Nanobody substitutions against the phage-like protein XkdM

The target is the phage-like element PBSX protein XkdM from Desulfosporosinus, or possibly one domain of it.

Target sequence: MANTLTVNGTALPEPQKITNNLYMIGDSKRNAAGTMNLQYIANKRKYNIQWGTMSASQLTTVISQLKSSTPQFSLTVLDPGLAGGSYTGTFYAGDLAYDDVKIDSFGNVVFNNIKIDLIEC

Starting nanobody (VHH): QVQLVESGGGLVQSGDSLRLSCTASGRRLVLVIMGWYRQAPGKRRELVADIKLDGNTNYADSVKGRFTISRDNTKDTVYLQMNSLKPEDTAVYYCNADSSPFDRDYWGKGTQVTVSS

The predicted pose of the binder on its target:
């Protein structure tokens, strides 16, 4: 299980795909000579998480893990490319979206291609 | 953007039934909770019933046993079956939905329910 997501110490279901977006918060200006002046403030992460198909029950579990007494949570993402093997930070969640809804072979309502953004504070 | 549209309101007699429906459109967001609030003239808006994605329901004490909430996730639609209506049920009924743990409420424009004695 190479990609493990943990929210407030509890694992989320294994995603099909995680996209890490590392972006720099900073200010850039050109001076009178035309030279770019960069002021670095911070690097922040946004994780785009995709799961395949989920039942309403599975979605309710994911939602309850993300919905705490505060709008922010501790997220740990496994990242073997980092020296510590993971990244931990304070994040908030965007909307939980899906592509379509269908009836599975057992007659259950399921949601396809579940997606969410987890955005560092 | 999610838009909620209510239907099914009207004028009825005491003891009658009505069925309200509310359909979500726009972005395909998982609607964690869908439900109904009502507001009578001069009163605060109050919860009538809500239903979670997994089917768990919650009702105001004043409507238990008379009202039934249900949802159809394949249509992004929530229903309120209102039986044994009383004049005190007269209000504007508003559909409500919550799309994520932290992205807040969506509201419909409301539908009038009037119960004459």
């Amino acid at each position: 299980m190479a990609n493990t997501l943990t929210v407030n110490g509890t694992a989320l279901p294994e995603p099909q795909k995680i996209t890490n977006n590392l972006y720099m918060i900073g200010d850039s200006k050109r001076n009178a000579a035309g030279t770019m002046n960069l002021q670095y403030i911070a690097n922040k992460r946004k994780y785009n998480i995709q799961w395949g198909t989920m039942s309403a029950s599975q979605l309710t579990t994911v939602i309850s893990q993300l919905k705490s007494s505060t709008p922010q949570f501790s997220l740990t993402v496994l990242d073997p490319g980092l020296a510590g093997g993971s990244y931990t930070g304070t994040f908030y969640a965007g909307d939980l979206a899906y592509d379509d809804v269908k009836i599975d072979s057992f007659g259950n309502v399921v949601f396809n291609n579940i997606k969410i953004d987890l955005i560092e504070c | 953007q999610v838009q909620l549209v209510e239907s099914g309101g009207g004028l009825v007699q005491s003891g009658d039934s009505l069925r309200l429906s509310c359909t979500a459109s726009g972005r395909r967001l998982v609607l964690v909770i869908m439900g109904w609030y009502r507001q009578a003239p001069g009163k605060r808006r109050e919860l009538v019933a809500d239903i979670k994605l997994d089917g768990n329901t919650n009702y105001a004490d004043s409507v238990k046993g008379r009202f039934t909430i249900s949802r159809d996730n394949t249509k992004d639609t929530v229903y309120l079956q209102m039986n044994s209506l009383k004049p005190e049920d007269t209000a504007v009924y508003y559909c409500n939905a919550d799309s994520s743990p932290f992205d807040r409420d969506y509201w419909g424009k409301g539908t009038q329910v009037t119960v004459s004695s």

Numbering is sequential along each chain, with no antibody scheme. Every complex here is a computer model, and effects on binding are estimated from those models, never measured.

The starting nanobody lays CDR1 along the target's Asp95 to Tyr98 stretch, with Arg27 salt-bridged to Asp95. CDR2 meets a target helix around Leu59, and CDR3 reaches target Lys67 and Pro71. Each round modifies the parent, the best design so far.

1. What does p.Val30Leu do in CDR1? Predicted affinity falls sharply. Val30 touches target Leu59, Leu96 and Tyr98 and shares a backbone hydrogen bond with Leu96, while the variant cannot be placed reliably. Valine branches next to the backbone and favors an extended chain, a property whose loss may matter here.

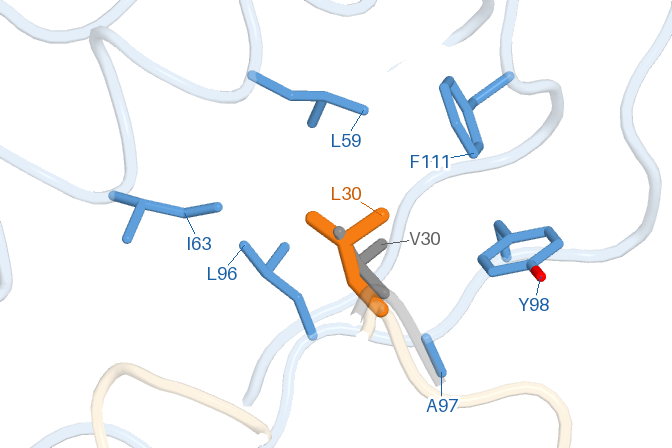
Substitution p.Val30Leu by target Leu59, Leu96 and Tyr98, with the old side chain gray, the new one orange and the target blue. Only one of the repeated predictions is pictured each time, with dashes for its possible hydrogen bonds; the description keeps to bonds found in a majority of the models.

2. How does the neighboring p.Leu29Phe fare? Predicted binding is weaker. Leu29 rests against target Asp95 and Ala97, and the variant's placement is uncertain. A rigid ring may fit this surface poorly.

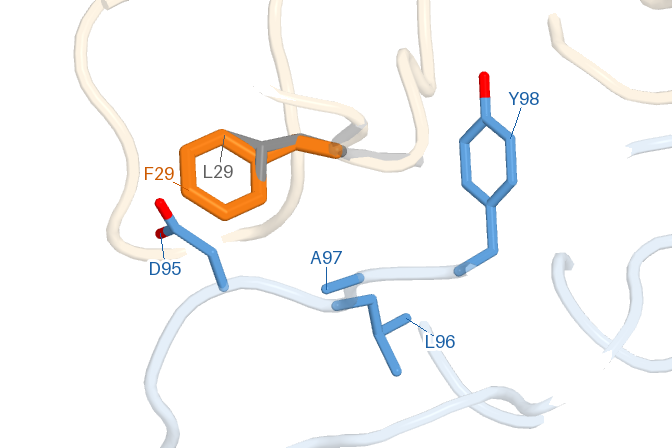
Substitution p.Leu29Phe beside target Asp95 and Ala97.

3. What follows from p.Asp54Arg in CDR2? It underperforms in silico. Asp54 lies against Thr60 on the target helix. Arginine reverses the charge and adds length, but without a dependable model neither can be blamed.

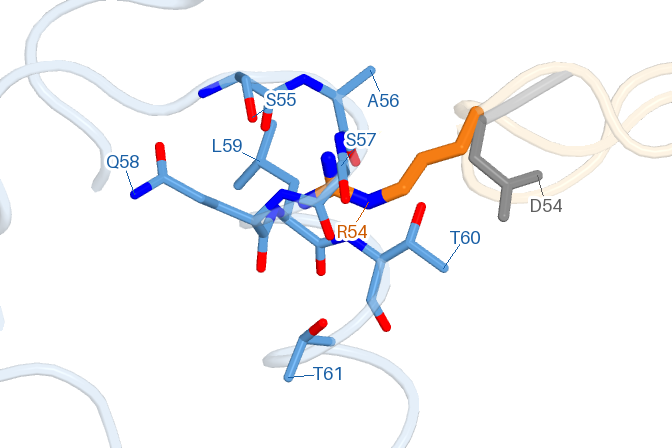
Substitution p.Asp54Arg, overlaid on the parent's pose, near target Ala56 and Thr60.

4. What about p.Leu29Val? Predicted affinity is essentially unchanged, and the parent stays. The shorter side chain keeps target Asp95 but loses Ala97, suggesting that the latter contact contributes little.

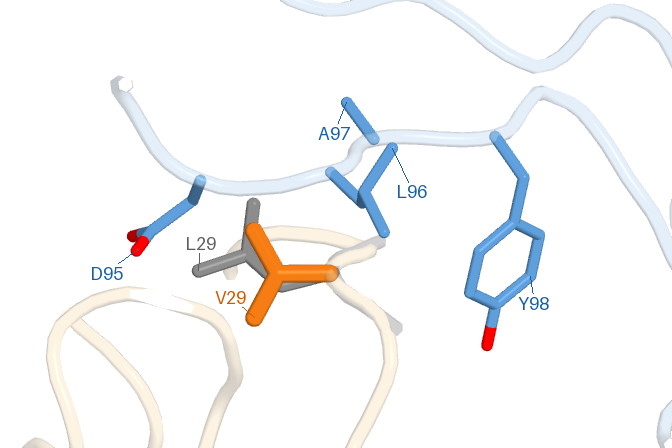
Substitution p.Leu29Val beside target Asp95 and Ala97.

5. Where does p.Val30Phe lead? To a large predicted loss. No trustworthy arrangement replaces valine's contacts with target Leu59, Leu96 and Tyr98. Together with round 1, this suggests that hydrophobicity alone is insufficient and shape matters.

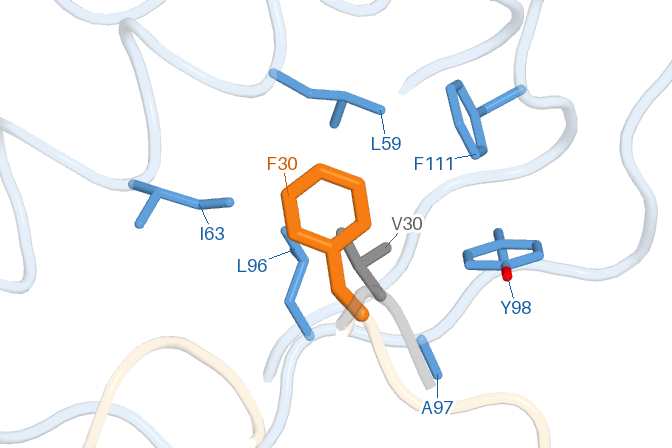
Substitution p.Val30Phe among target Leu59, Leu96 and Tyr98.

6. What is the effect of p.Arg27Tyr/p.Arg28Tyr in CDR1? The variant is predicted to bind far more weakly, and its position is unresolved. In the parent, Arg27 pairs with target Asp95, while Arg28 lies on Tyr98 and bonds to its backbone. Tyrosine cannot form a salt bridge, though either substitution could be responsible.

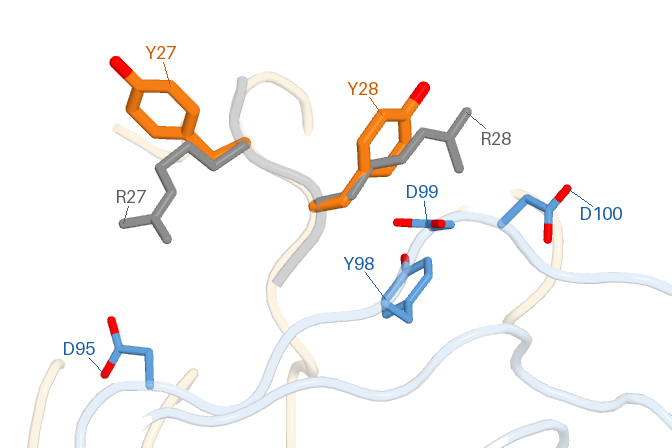
Substitutions p.Arg27Tyr/p.Arg28Tyr near target Asp95 and Tyr98.

7. How does p.Phe102Leu play out in CDR3? Predicted affinity rises, and this becomes the parent. Phenylalanine touches target Pro71 and Ala93, whereas leucine meets Gly94, and the binder's Pro101 picks up target Ile116. A more flexible side chain may let the loop settle better.

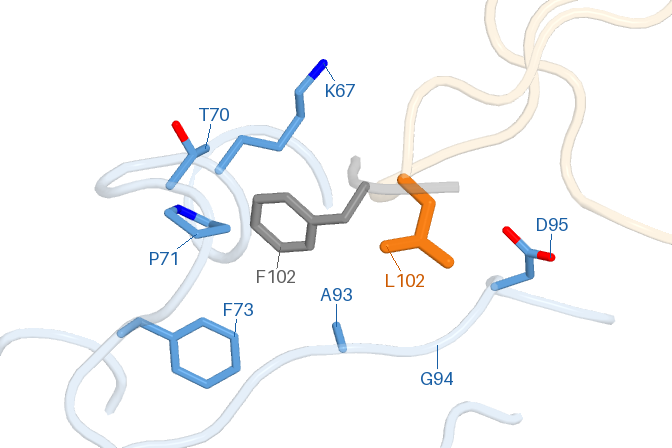
Substitution p.Phe102Leu near target Pro71, Ala93 and Gly94.

8. What comes of p.Val30Ile/p.Leu53Phe, spanning CDR1 and CDR2? Predicted binding is stronger, and both are carried forward. Ile30 keeps its backbone bond and its packing with target Leu96 and Tyr98, trading Leu59 for Ile63 and Phe111. Phe53 adds target Ile63 to Ala56, Leu59 and Phe111.

Elsewhere, binder Val32 gains target Lys67 and Leu102 reaches Pro71, while binder Asn73 leaves Phe111 and Ser100 leaves Ile63 and Leu96. The pair plausibly fills the hydrophobic patch better, with isoleucine preserving valine's branching, but neither earns the credit alone.

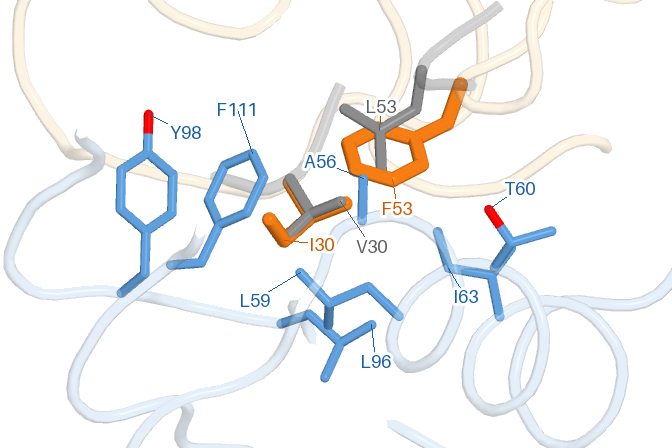
Substitutions p.Val30Ile/p.Leu53Phe among target Leu59, Ile63, Leu96 and Phe111.

9. What happens with p.Arg28Ser/p.Leu29Tyr? Predicted affinity drops steeply. Ser28 holds target Tyr98 but gives up arginine's contacts with Asp99, including a hydrogen bond to its backbone. Tyr29 still touches target Asp95 and Ala97, yet the binder's Arg27 loses its salt bridge. The ring may disturb the loop, although serine's share is unknown.

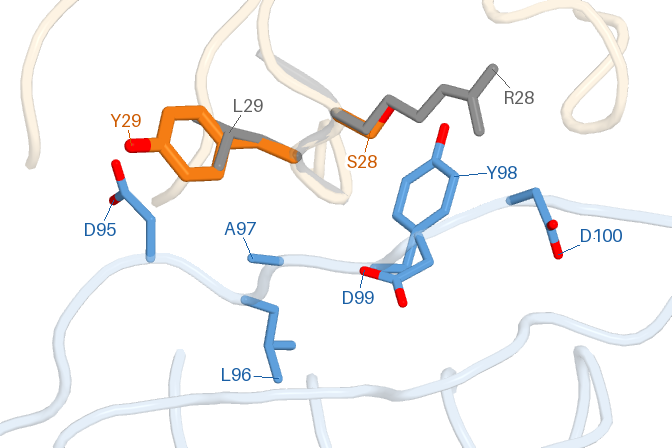
Substitutions p.Arg28Ser/p.Leu29Tyr along target Asp95 to Asp99.

10. How does p.Arg28Gln/p.Ser99Glu compare? It underperforms badly in silico and yields no convincing complex. In the parent, Arg28 engages target Tyr98 and Asp99, while CDR3's Ser99 hydrogen-bonds to target Lys67 and Asp95. Glutamate might repel Asp95, but its effect cannot be separated from glutamine's.

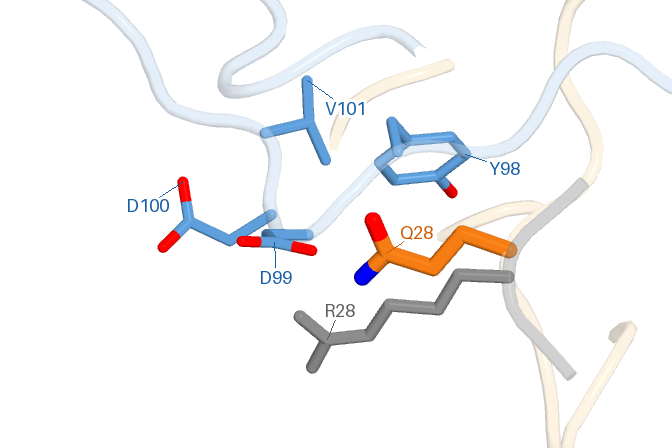
Substitution p.Arg28Gln, overlaid on the parent's pose, near target Tyr98 and Asp99.

11. What does p.Leu102Asn bring? A predicted loss. Asparagine exchanges packing against target Pro71 for a hydrogen bond to Asp95, while binder Pro101 gains target Leu66 and Ala93. An exposed hydrogen bond competes with water and may not repay the lost nonpolar contact.

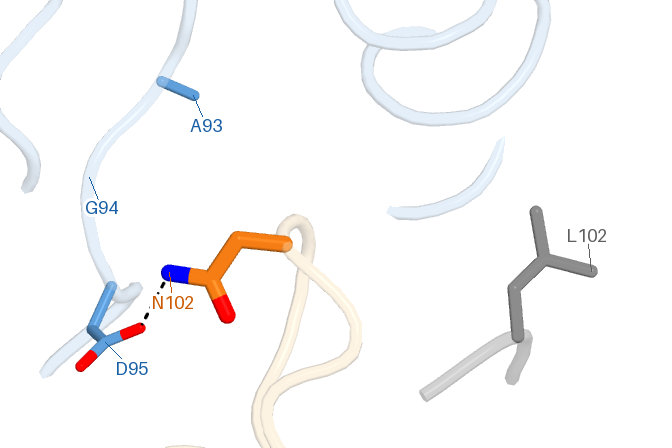
Substitution p.Leu102Asn near target Gly94 and Asp95, with the old binder overlaid on the new pose.

12. And p.Leu102Arg/p.Tyr106Asn, both in CDR3? This variant outperforms the parent in silico and replaces it. Arg102 lies against target Ser69 and Pro71 and hydrogen-bonds to the backbone of Ser68. Tyr106 only grazes target Asp95, and Asn106 has no consistent partner. Arginine's long stem and polar tip seem suited to this loop, though the substitutions are not tested apart.

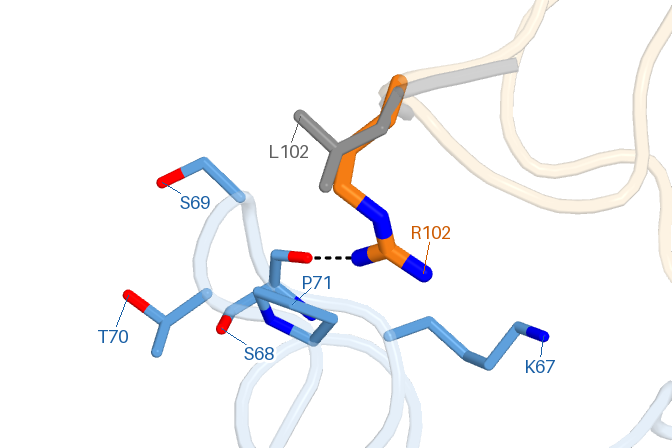
Substitution p.Leu102Arg beside target Ser68, Ser69 and Pro71.

13. What results from p.Pro101Gln next door? The design is predicted to bind more weakly. Proline's packing against target Lys67 and Ser68 gives way to a hydrogen bond with the Lys67 backbone. Binder Arg102 loses target Ser69, and Arg27 its salt bridge. Proline's rigidity may help hold CDR3 in place.

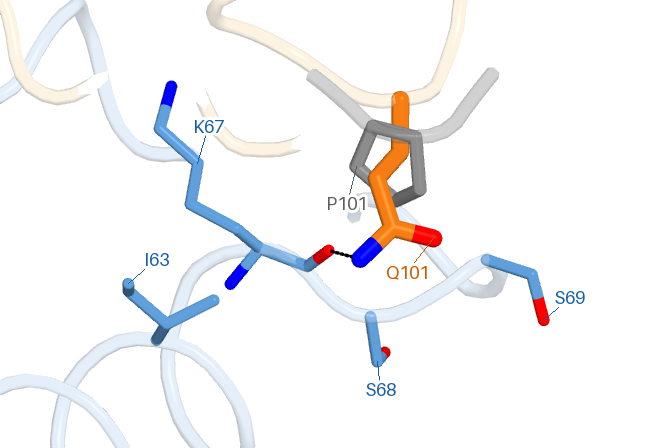
Substitution p.Pro101Gln beside target Lys67 and Ser68.

14. How about p.Leu29Ile/p.Arg102Phe? Predicted binding is much weaker, with no reliable placement. Phenylalanine cannot make arginine's hydrogen bond to target Ser68, and it already trails leucine in round 7. Isoleucine could also upset the fit against target Asp95 and Ala97, so the cause remains open.

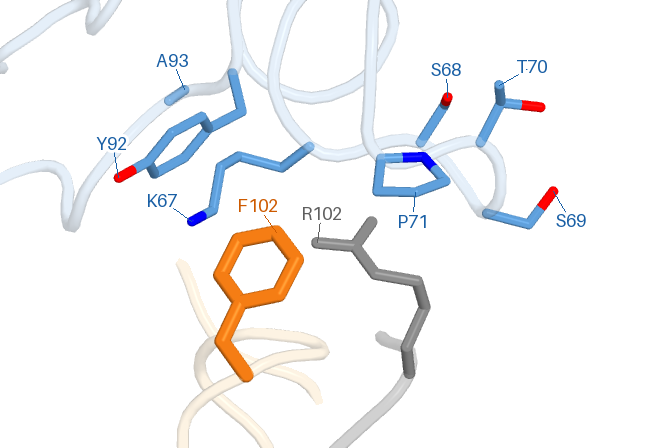
Substitution p.Arg102Phe, overlaid on the parent's pose, near target Ser68, Ser69 and Pro71.

15. What does p.Arg28Asn change? Predicted affinity holds about level, and the parent is retained. Asn28 reproduces arginine's packing on target Tyr98 and its bonds to the Tyr98 and Asp99 backbone, so positive charge seems unnecessary here. Binder Arg27 loses its salt bridge, which cautions against blaming that loss alone in other rounds.

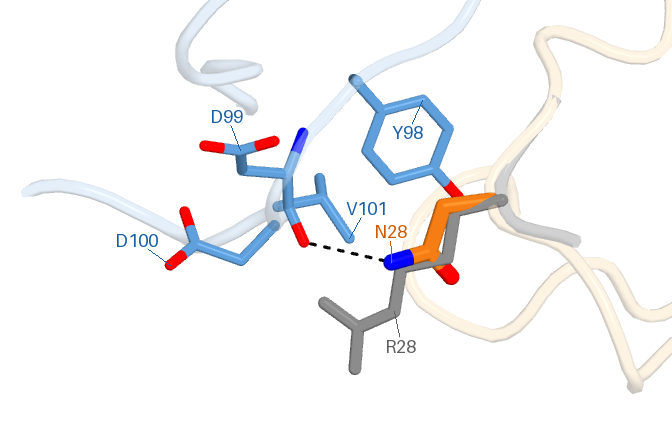
Substitution p.Arg28Asn beside target Tyr98 and Asp99.

16. Where does p.Phe53Trp/p.Ser100Gly land? Predicted affinity falls. Trp53 keeps target Leu59, Ile63 and Phe111 but swaps Ala56 for Thr60. Binder Asp54 loses Thr60, Ile30 loses Phe111 and Arg27 loses Asp95, although Pro101 gains target Pro71. Position 100 only brushes target Lys67 either way. Tryptophan may crowd its neighbors, or glycine may loosen CDR3.

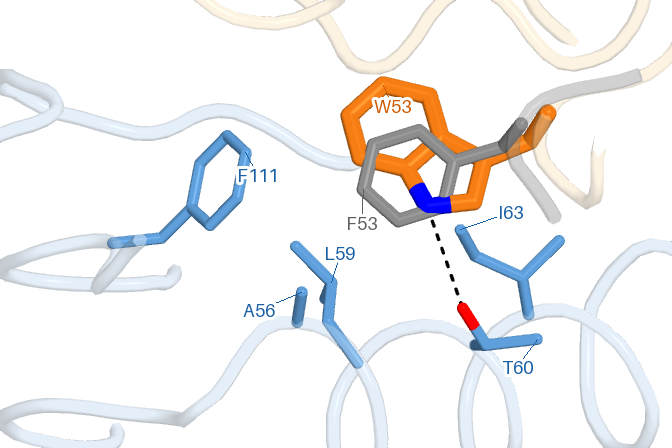
Substitution p.Phe53Trp among target Ala56, Leu59, Thr60 and Phe111.

17. What is the outcome of p.Leu29Phe/p.Ile30Arg? A large predicted loss, with no credible binding arrangement. Arginine would put a charge where isoleucine nestles among target Ile63, Leu96, Tyr98 and Phe111. Phe29, replacing leucine over target Asp95 and Ala97, is unfavorable alone in round 2, so both may contribute.

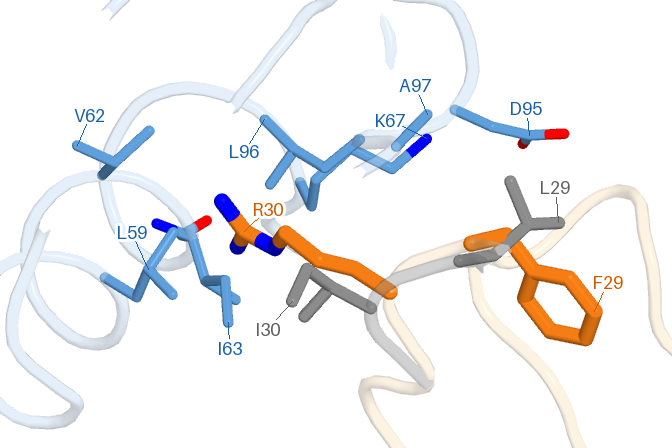
Substitutions p.Leu29Phe/p.Ile30Arg, overlaid on the parent's pose, near target Ile63, Asp95 and Leu96.

The best design comes from round 12 and carries p.Val30Ile/p.Leu53Phe/p.Phe102Arg/p.Tyr106Asn. Its interface is confidently modelled, and it is predicted to bind far more tightly than the start.

Final sequence: QVQLVESGGGLVQSGDSLRLSCTASGRRLILVIMGWYRQAPGKRRELVADIKFDGNTNYADSVKGRFTISRDNTKDTVYLQMNSLKPEDTAVYYCNADSSPRDRDNWGKGTQVTVSS

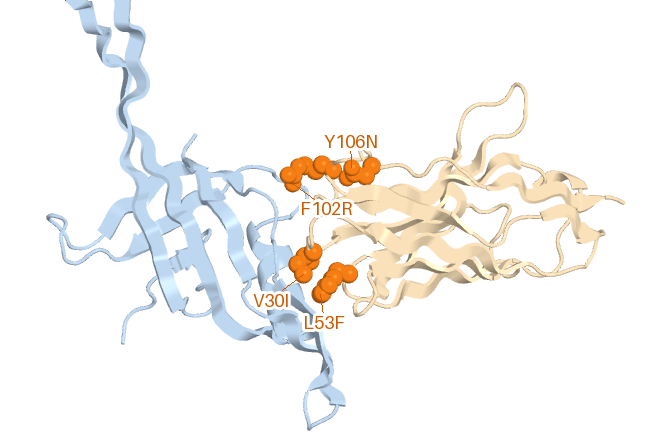
The final complex, with the target pale blue, the binder pale orange and side chains differing from the start as orange spheres.

What does this target want? The predictions favor shape-matched hydrophobic residues against its Leu59, Ile63, Leu96, Tyr98 and Phe111, best supplied here by binder Ile30 and Phe53 together. CDR1 anchors through backbone bonds from positions 28 and 30, with arginine or asparagine at 28 and leucine or valine at 29.

In CDR3, the predictions favor a small hydrogen-bonding Ser99 by target Asp95, a rigid Pro101, and a long side chain such as Arg102 that both packs and bonds along the target's Ser68 to Pro71 loop.

They disfavor leucine or phenylalanine at binder position 30, aromatic rings at 29, arginine at 54, glutamine at 101, and asparagine or phenylalanine at 102. Arg30, Trp53 and Glu99 are also suspect, though each is tried only alongside another substitution.